# Antibody substitutions against a bacterial DUF4397 protein

The target is a bacterial DUF4397 domain-containing protein.

Target sequence: MPTSLPIDSQGNAIPALRPRPDHAFEVTIDSTSTRTATAFAADTQVISLYATADAKIALGDSTVTATTGDHFIPAGQYLYFAIGNKMRTRASHLAVIATSDGGTLHISELD

Starting antibody Fv, numbered sequentially along each chain: VH: EVQLQQSGAELVKPGASVKLSCTASGFKYPPTLAHWVKQRPEQGLEWIGRIFTETGNTKYDPKFQGKATITADTSSNAAYLQLSSLTSEDTAVYFCARIEGIDDYWGQGTLVTVSS VL: DIVLTQSPASLAVSLGQRATISCRASESVTLSNTILMHWYQQKPGQPPKLLIYRNDQLQSGIPTRFSGSGSRTDFTLTINPVEADDVATYYCQQSKGLTWAFGGGTKLEIK

In silico complex, binder last:
């Protein structure tokens, strides 16, 4: 399903992302790498993240593992990341590992 | 080859202190999490505490607060366990465990013997 | 603090039979739908060896005759069939909050 953006009074798309219904996930932030259980929907190109604890993340396929060399994200901030599309290398899964404390990584697919 | 090298056996007197080390080598990225575990002769495993080496963030089992101090040195890729005011109850093997990705790695253990 | 109670303290099982080891947690070891309960094997003079992580995930290189199950506060390690190489002490371990606790251990012997 292609992204359908709202339209302003001149018929132009408003560049805003919305959380996709039924596409919210939680991944445990743990001392060992954890991963999203299922692939992101095929037409999702952007996700939002909110971590309750500092963490490191990696995007990849169904075998992705986060390590201490991967991307840092801070607790308490909404972050927005492209995961790619059919024209570019696309991630289907996200892995996360703790850097200080355990917590939860909240993920929403956007469209 | 991934390896954890723990420091050698210690024979110490009651009331003294000892500092044990655990050095990681062969990792693509140095592990930043280290746990310390105590095992008395013929007894079970007791978690002491852990450190995130990059930040120095530590947590301890309450039984070891005031007894154990965990530190780290990122330049040497080492974690340390210092035990103070030693008594016969501290005679044990001390293991270092490091976490990276989905794997855990354990050192060979260091025997500390407290003897008058 | 989460207390883990293992039973039995020792167990004698004939070769080829099933061994069952129980671990009860004083409170839930689940965070964000991830069960943070693990099983270790330890032979004399050796460090602990991870067998099962996150309740039921077999660690790489561990034979499929080892399995874990359970939920909430009640967990089980099953060895079926028991082989001579399985003579060891087994520990449950929880990692919730990035702190560890171990069960008291179960010594497995062949009768």
């Amino acid at each position: 399903m292609p992204t359908s953006l709202p339209i302003d009074s001149q018929g132009n798309a408003i560049p805003a992302l919305r959380p996709r219904p039924d596409h919210a996930f939680e991944v445990t932030i743990d001392s060992t790498s954890t991963r999203t259980a299922t692939a992101f929907a095929a037409d999702t190109q952007v996700i939002s993240l909110y971590a309750t604890a500092d963490a490191k993340i990696a995007l990849g396929d169904s075998t992705v593992t986060a390590t201490t060399g991967d991307h840092f994200i801070p607790a308490g901030q909404y972050l927005y990341f492209a995961i790619g599309n059919k024209m570019r290398t696309r991630a289907s899964h996200l892995a996360v590992i703790a850097t200080s404390d355990g917590g939860t990584l909240h993920i929403s697919e956007l469209d | 080859e991934v390896q954890l090298q723990q420091s050698g056996a210690e024979l110490v007197k009651p009331g003294a202190s000892v500092k044990l080390s655990c050095t990681a080598s062969g990792f693509k990225y140095p592990p930043t999490l280290a746990h310390w575990v105590k095992q008395r002769p013929e007894q079970g495993l007791e978690w002491i505490g852990r450190i995130f080496t990059e930040t120095g963030n530590t947590k301890y089992d309450p039984k070891f607060q005031g007894k154990a101090t965990i530190t780290a040195d990122t330049s040497s890729n080492a974690a340390y366990l210092q035990l103070s005011s030693l008594t016969s109850e501290d005679t044990a093997v001390y293991f270092c465990a490091r976490i990276e990705g989905i794997d855990d790695y354990w050192g060979q253990g260091t025997l500390v013997t407290v003897s008058s | 603090d989460i207390v883990l109670t293992q039973s039995p303290a020792s167990l004698a099982v004939s070769l080829g039979q099933r061994a069952t080891i129980s671990c009860r947690a004083s409170e839930s070891v689940t965070l964000s739908n991830t069960i943070l309960m693990h099983w270790y094997q330890q032979k004399p003079g050796q460090p602990p060896k991870l067998l099962i992580y996150r309740n039921d995930q077999l660690q790489s290189g561990i034979p499929t005759r080892f399995s874990g199950s359970g939920s909430r506060t009640d967990f089980t390690l099953t060895i079926n069939p028991v082989e001579a190489d399985d003579v060891a002490t087994y520990y449950c371990q929880q990692s919730k909050g990035l702190t560890w606790a171990f069960g008291g251990g179960t010594k497995l012997e062949i009768k």

All structures and binding effects here come from computation, not measurement.

## 1. H:G101A

H:G101, in CDR-H3, makes a backbone-to-backbone hydrogen bond with target S33. (H: and L: mark the antibody's heavy and light chains; unprefixed residues are the target's.) Against the baseline, meaning the best design so far, the variant is predicted to bind about the same. Alanine keeps the bond, which needs no side chain. The baseline stays.

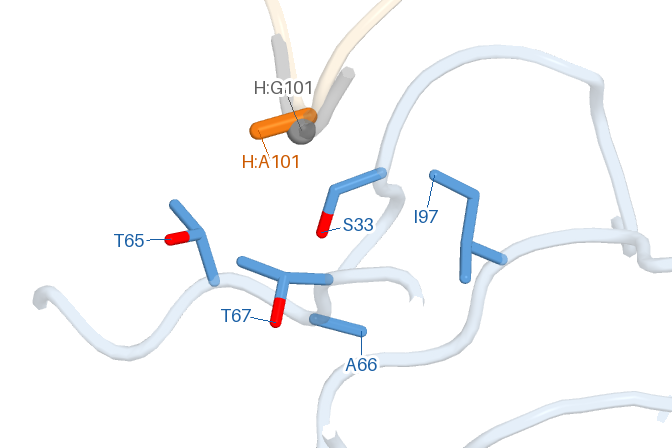
H:G101A near target S33, T65, A66, T67 and I97, with the old side chain gray, the new one orange and the target blue. In every panel, a dashed line is a polar contact in that particular model; some don't hold up in repeat predictions, and the text doesn't count them.

## 2. L:L31N + L:L36N

In CDR-L1, L:L31 packs against T28 and G103 and hydrogen-bonds to T28 through its backbone, while L:L36 rests on D30. Versus the baseline, this is probably a comparable binder, and it is not kept. Both asparagines only graze the target, and the H:R50 salt bridge to D101 disappears, among other contacts. Neither leucine seems essential.

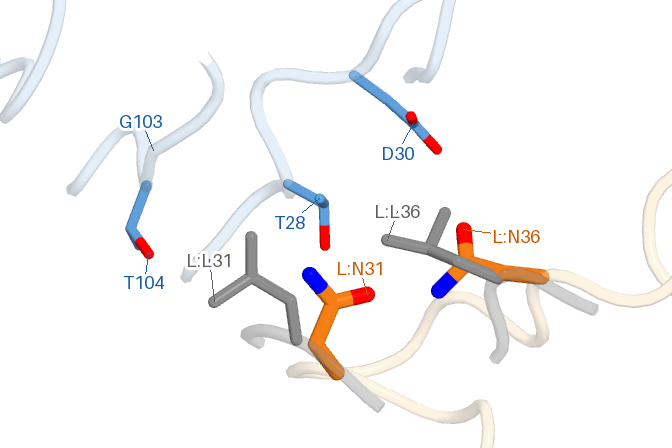
L:L31N + L:L36N near target T28, D30, G103 and T104.

## 3. H:Y29H + L:S95T

H:Y29 in CDR-H1 lies against G69, and L:S95 in CDR-L3 brushes D30. With both substitutions in place, modelled binding is much as before, so the baseline stands. Histidine still covers G69 and threonine still skims D30, suggesting that similar side chains can do these jobs.

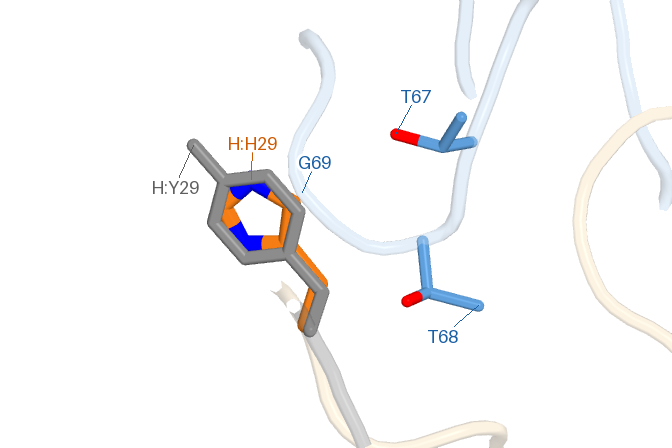
H:Y29H near target T67, T68 and G69.

## 4. L:G97N

L:G97, in CDR-L3, has no lasting contact with the target. The predicted outcome is a variant on par with the baseline, and it is set aside. Asparagine only just reaches D101, probably too lightly to matter.

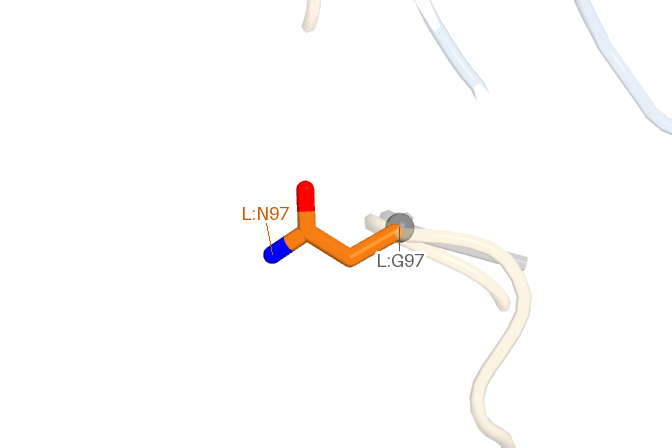
L:G97N, with no target residue near enough to draw.

## 5. H:L33H

H:L33, in CDR-H1, packs against S31. Compared with the baseline, the variant is predicted to bind more weakly and is dropped. Histidine still meets S31, but H:E100 loses a hydrogen bond to T68. The rigid, polar ring may fit less well and disturb neighbouring CDR-H3.

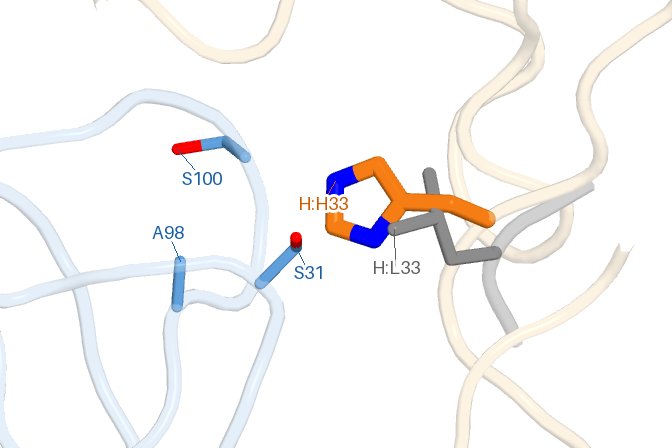
H:L33H near target S31, A98 and S100.

## 6. L:T34W

L:T34, in CDR-L1, sits against T28 and hydrogen-bonds to it. Versus the baseline, the variant is probably an equally good binder, and it is not adopted. Tryptophan spreads over target T28, T34 and R35 but gives up the hydrogen bond, and L:S32 loses its bond to T104. The gains and losses may cancel.

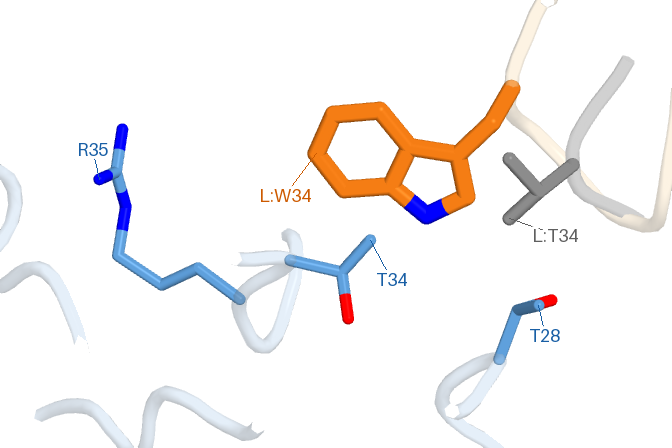
L:T34W near target T28, T34 and R35.

## 7. H:I99H + H:G101A

In CDR-H3, H:I99 packs against T32, and H:G101 has its backbone bond to S33. Once both are replaced, the antibody is predicted to bind more tightly, and this becomes the baseline.

Histidine packs against both S31 and T32 and hydrogen-bonds to S31, while alanine preserves the S33 bond. A few other packing contacts fade, including H:I102 on S33. Since H:G101A alone made no clear difference, histidine is the likely contributor: its ring offers this hydroxyl-rich loop a polar partner, which isoleucine cannot.

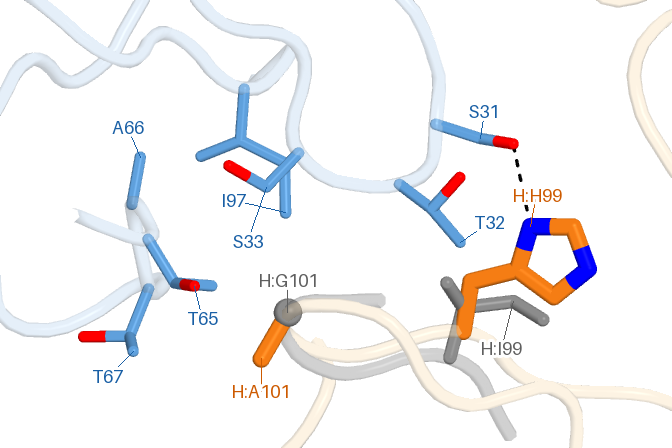
H:I99H + H:G101A near target S31, T32, S33, T65, A66, T67 and I97.

## 8. H:T53S

H:T53, in CDR-H2, makes no sustained contact with the target. The variant is likely tighter than the baseline in the model, and takes its place. Serine stays off the target too, but H:N57 gains a hydrogen bond to the backbone of S100. The effect looks indirect, as though removing a methyl group lets the loop settle differently.

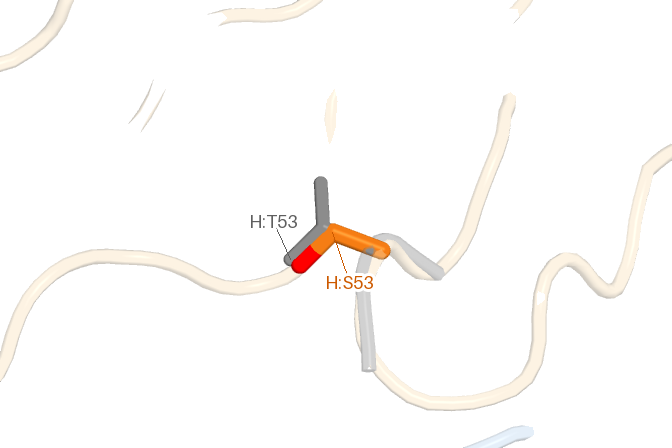
H:T53S, with no target residue within drawing range.

## 9. H:H99I

This restores isoleucine where H:H99 hydrogen-bonds to S31 and packs against S31 and T32. Against the baseline, predicted binding is far weaker, so histidine stays. Isoleucine touches only T32, and H:N57 loses its bond to S100. New hydrogen bonds from H:R50 and L:S32 apparently cannot compensate. With H:A101 unchanged, this isolates the value of the histidine.

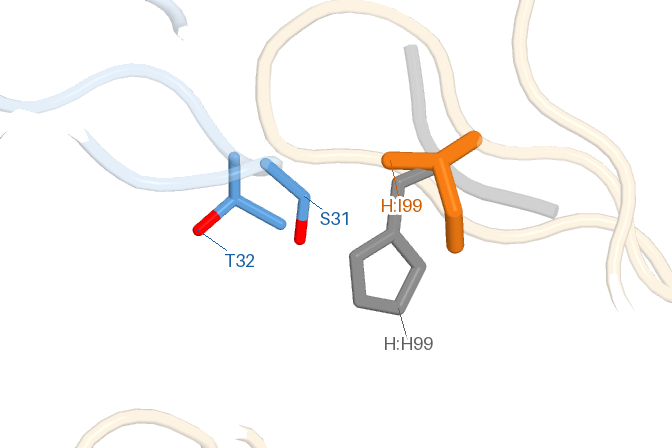
H:H99I near target S31 and T32.

## 10. L:R54G

L:R54, in CDR-L2, forms a salt bridge with D30 and hydrogen-bonds to T32 and to the backbone of T32 and S33. Versus the baseline, the variant is probably a much weaker binder, and it is discarded.

Glycine keeps none of these contacts. H:H99 also lets go of S31, and H:N57 of S100. Arginine's long, positive side chain can pair with the aspartate while donating hydrogen bonds to the adjoining loop, so it plausibly holds this stretch in place for the heavy chain too.

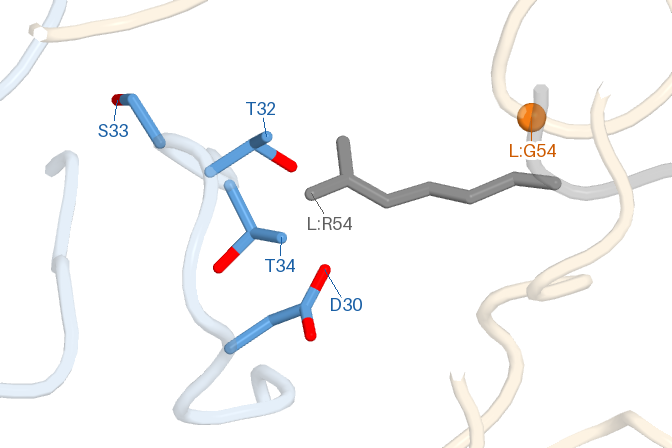
L:R54G near target D30, T32, S33 and T34.

## 11. H:T55D

H:T55, in CDR-H2, lightly touches T99 and S100. With aspartate there, the antibody is expected to bind more tightly, and the variant becomes the baseline.

Aspartate packs against S100 and hydrogen-bonds to it, a natural pairing of carboxylate and serine. Next door, H:E54 gains a salt bridge to K56 and a hydrogen bond to T99. The benefit probably comes from this whole network.

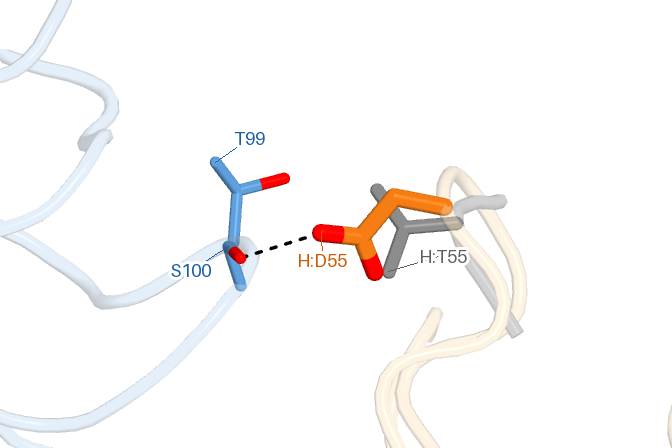
H:T55D near target T99 and S100.

## 12. H:F52W + L:L36W

H:F52 in CDR-H2 lies across A98, T99, S100 and D101, while L:L36 now just grazes T28 and D30. The computed outcome is far looser binding than the baseline, so neither substitution is kept.

H:W52 adds contact with S31 and a hydrogen bond to D101, and L:W36 packs against target T28, D30 and T34. However, H:E54 loses K56 and T99, and H:T32 comes off T68. The extra bulk may push other contacts apart, though neither tryptophan can be blamed individually.

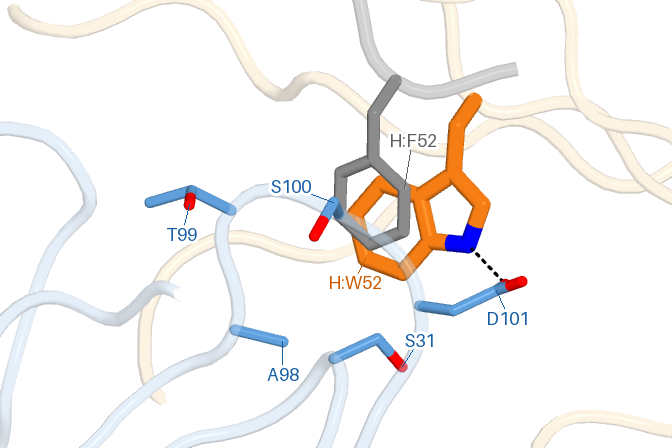
H:F52W near target S31, A98, T99, S100 and D101.

## 13. H:H99I

The reversion returns, now with H:D55 present and H:H99 still bonded to S31 and packed against S31 and T32. Against this baseline, the variant is again predicted to bind far more weakly and is dropped. This time isoleucine packs against both residues, but it has no hydrogen bond, and H:F52 slips off D101. Filling the space seems insufficient without the polar interaction.

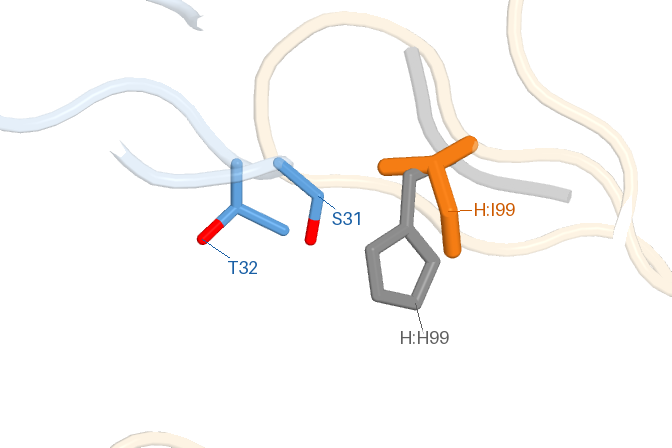
H:H99I beside target S31 and T32.

## 14. H:L33V + L:G97N

H:L33 packs against S31, and L:G97 now brushes D101. Versus the baseline, this is probably about as good a binder, and the baseline is retained. Valine only skims S31, asparagine only skims D101, and H:E54 loses its bond to T99. Close packing by H:L33 looks dispensable, so histidine's earlier cost more likely came from its shape or polarity.

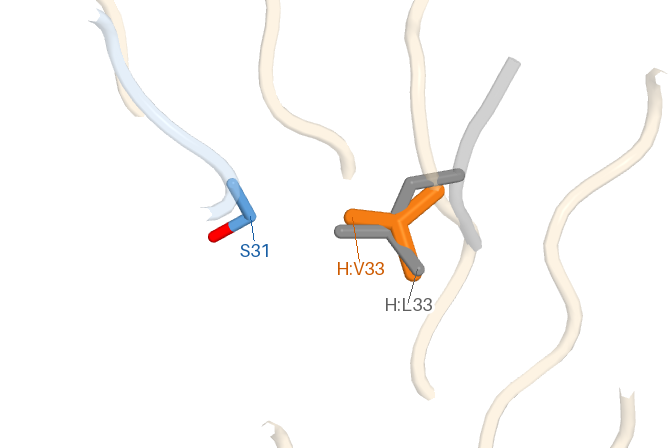
H:L33V near target S31.

## 15. H:P30L + L:S95P

H:P30 in CDR-H1 hydrogen-bonds to T68 through its backbone, and L:S95 touches D30 lightly. With both changed, modelled binding is much looser, and the variant is rejected.

Leucine keeps the T68 bond, while L:P95 leaves the target. CDR-L1 loses packing on G103 and T28, although L:S32 gains a bond to E26. These shifts do not clearly explain so large a drop. Removing one proline or adding the other could reshape a loop, but the effects cannot be separated.

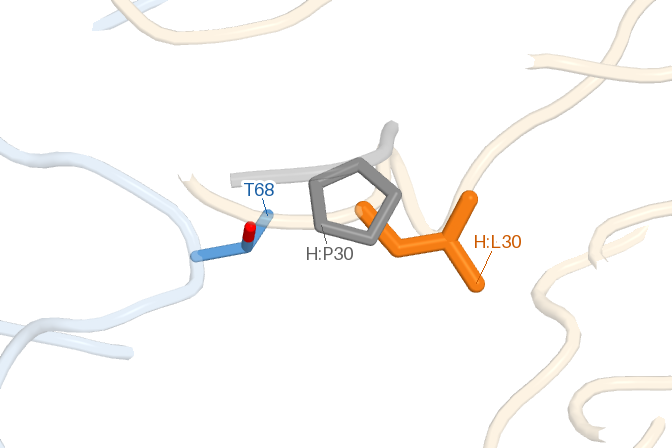
H:P30L near target T68.

## 16. H:E100P

H:E100, in CDR-H3, packs against T67 and T68 and hydrogen-bonds to both the side chain and backbone of T68. The prediction is looser binding than the baseline, so glutamate stays.

Proline barely reaches T68 and I97. Its neighbours suffer too: H:H99 loses the S31 bond and T32 packing, and H:A101 loses the S33 bond. Proline lacks the carboxylate and restricts the backbone, which probably distorts the loop.

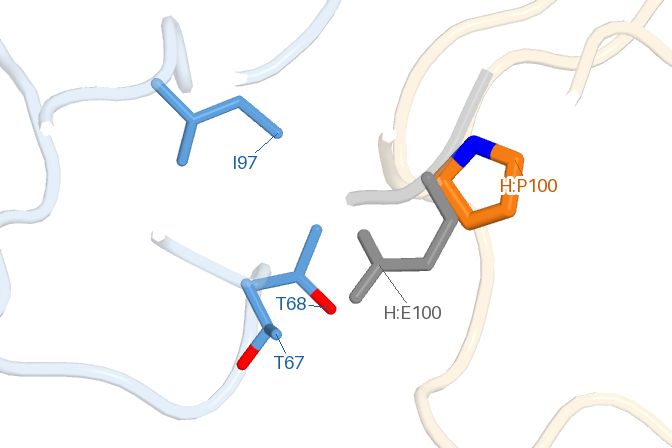
H:E100P near target T67, T68 and I97.

## The best design

The best design carries H:T53S + H:T55D + H:I99H + H:G101A. It is predicted to bind far better than the start, with a confidently modelled interface.

Final sequence: VH: EVQLQQSGAELVKPGASVKLSCTASGFKYPPTLAHWVKQRPEQGLEWIGRIFSEDGNTKYDPKFQGKATITADTSSNAAYLQLSSLTSEDTAVYFCARHEAIDDYWGQGTLVTVSS VL: DIVLTQSPASLAVSLGQRATISCRASESVTLSNTILMHWYQQKPGQPPKLLIYRNDQLQSGIPTRFSGSGSRTDFTLTINPVEADDVATYYCQQSKGLTWAFGGGTKLEIK

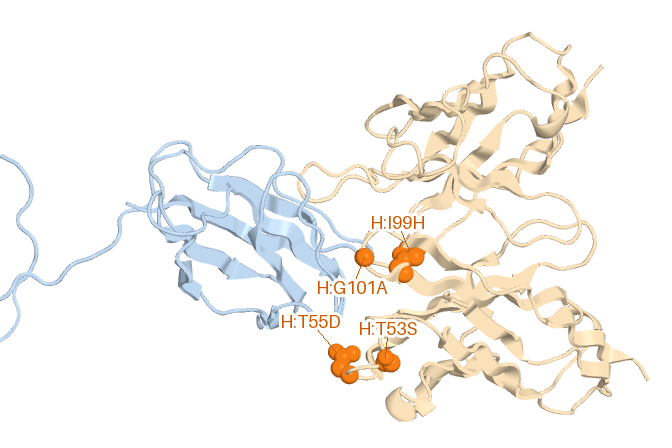
The final complex, with the target pale blue, the antibody pale orange and side chains that differ from the start shown as orange spheres.

## What this target wants

The site is mostly loops rich in serine and threonine, and the predictions favor well-placed polar partners. The clearest needs lie along target D30 to S33: arginine at L:54 for charge pairing and backbone hydrogen bonds, and histidine at H:99 to pack and bond with S31. Beside them, glutamate at H:100 holds T68.

Along target A98 to D101, the models favor serine at H:53 and aspartate at H:55, which appear to help H:N57 reach S100 and H:E54 reach K56 and T99. H:F52 provides an aromatic face over this stretch.

There is more freedom at H:29, L:31, L:34 and L:97. Leucine or valine suits H:33, and glycine or alanine suits H:101.

The predictions argue against isoleucine at H:99, glycine at L:54, histidine at H:33 and proline at H:100, as well as the pairs H:F52W + L:L36W and H:P30L + L:S95P. Added bulk brings no predicted gain in these variants, even where it touches more of the target.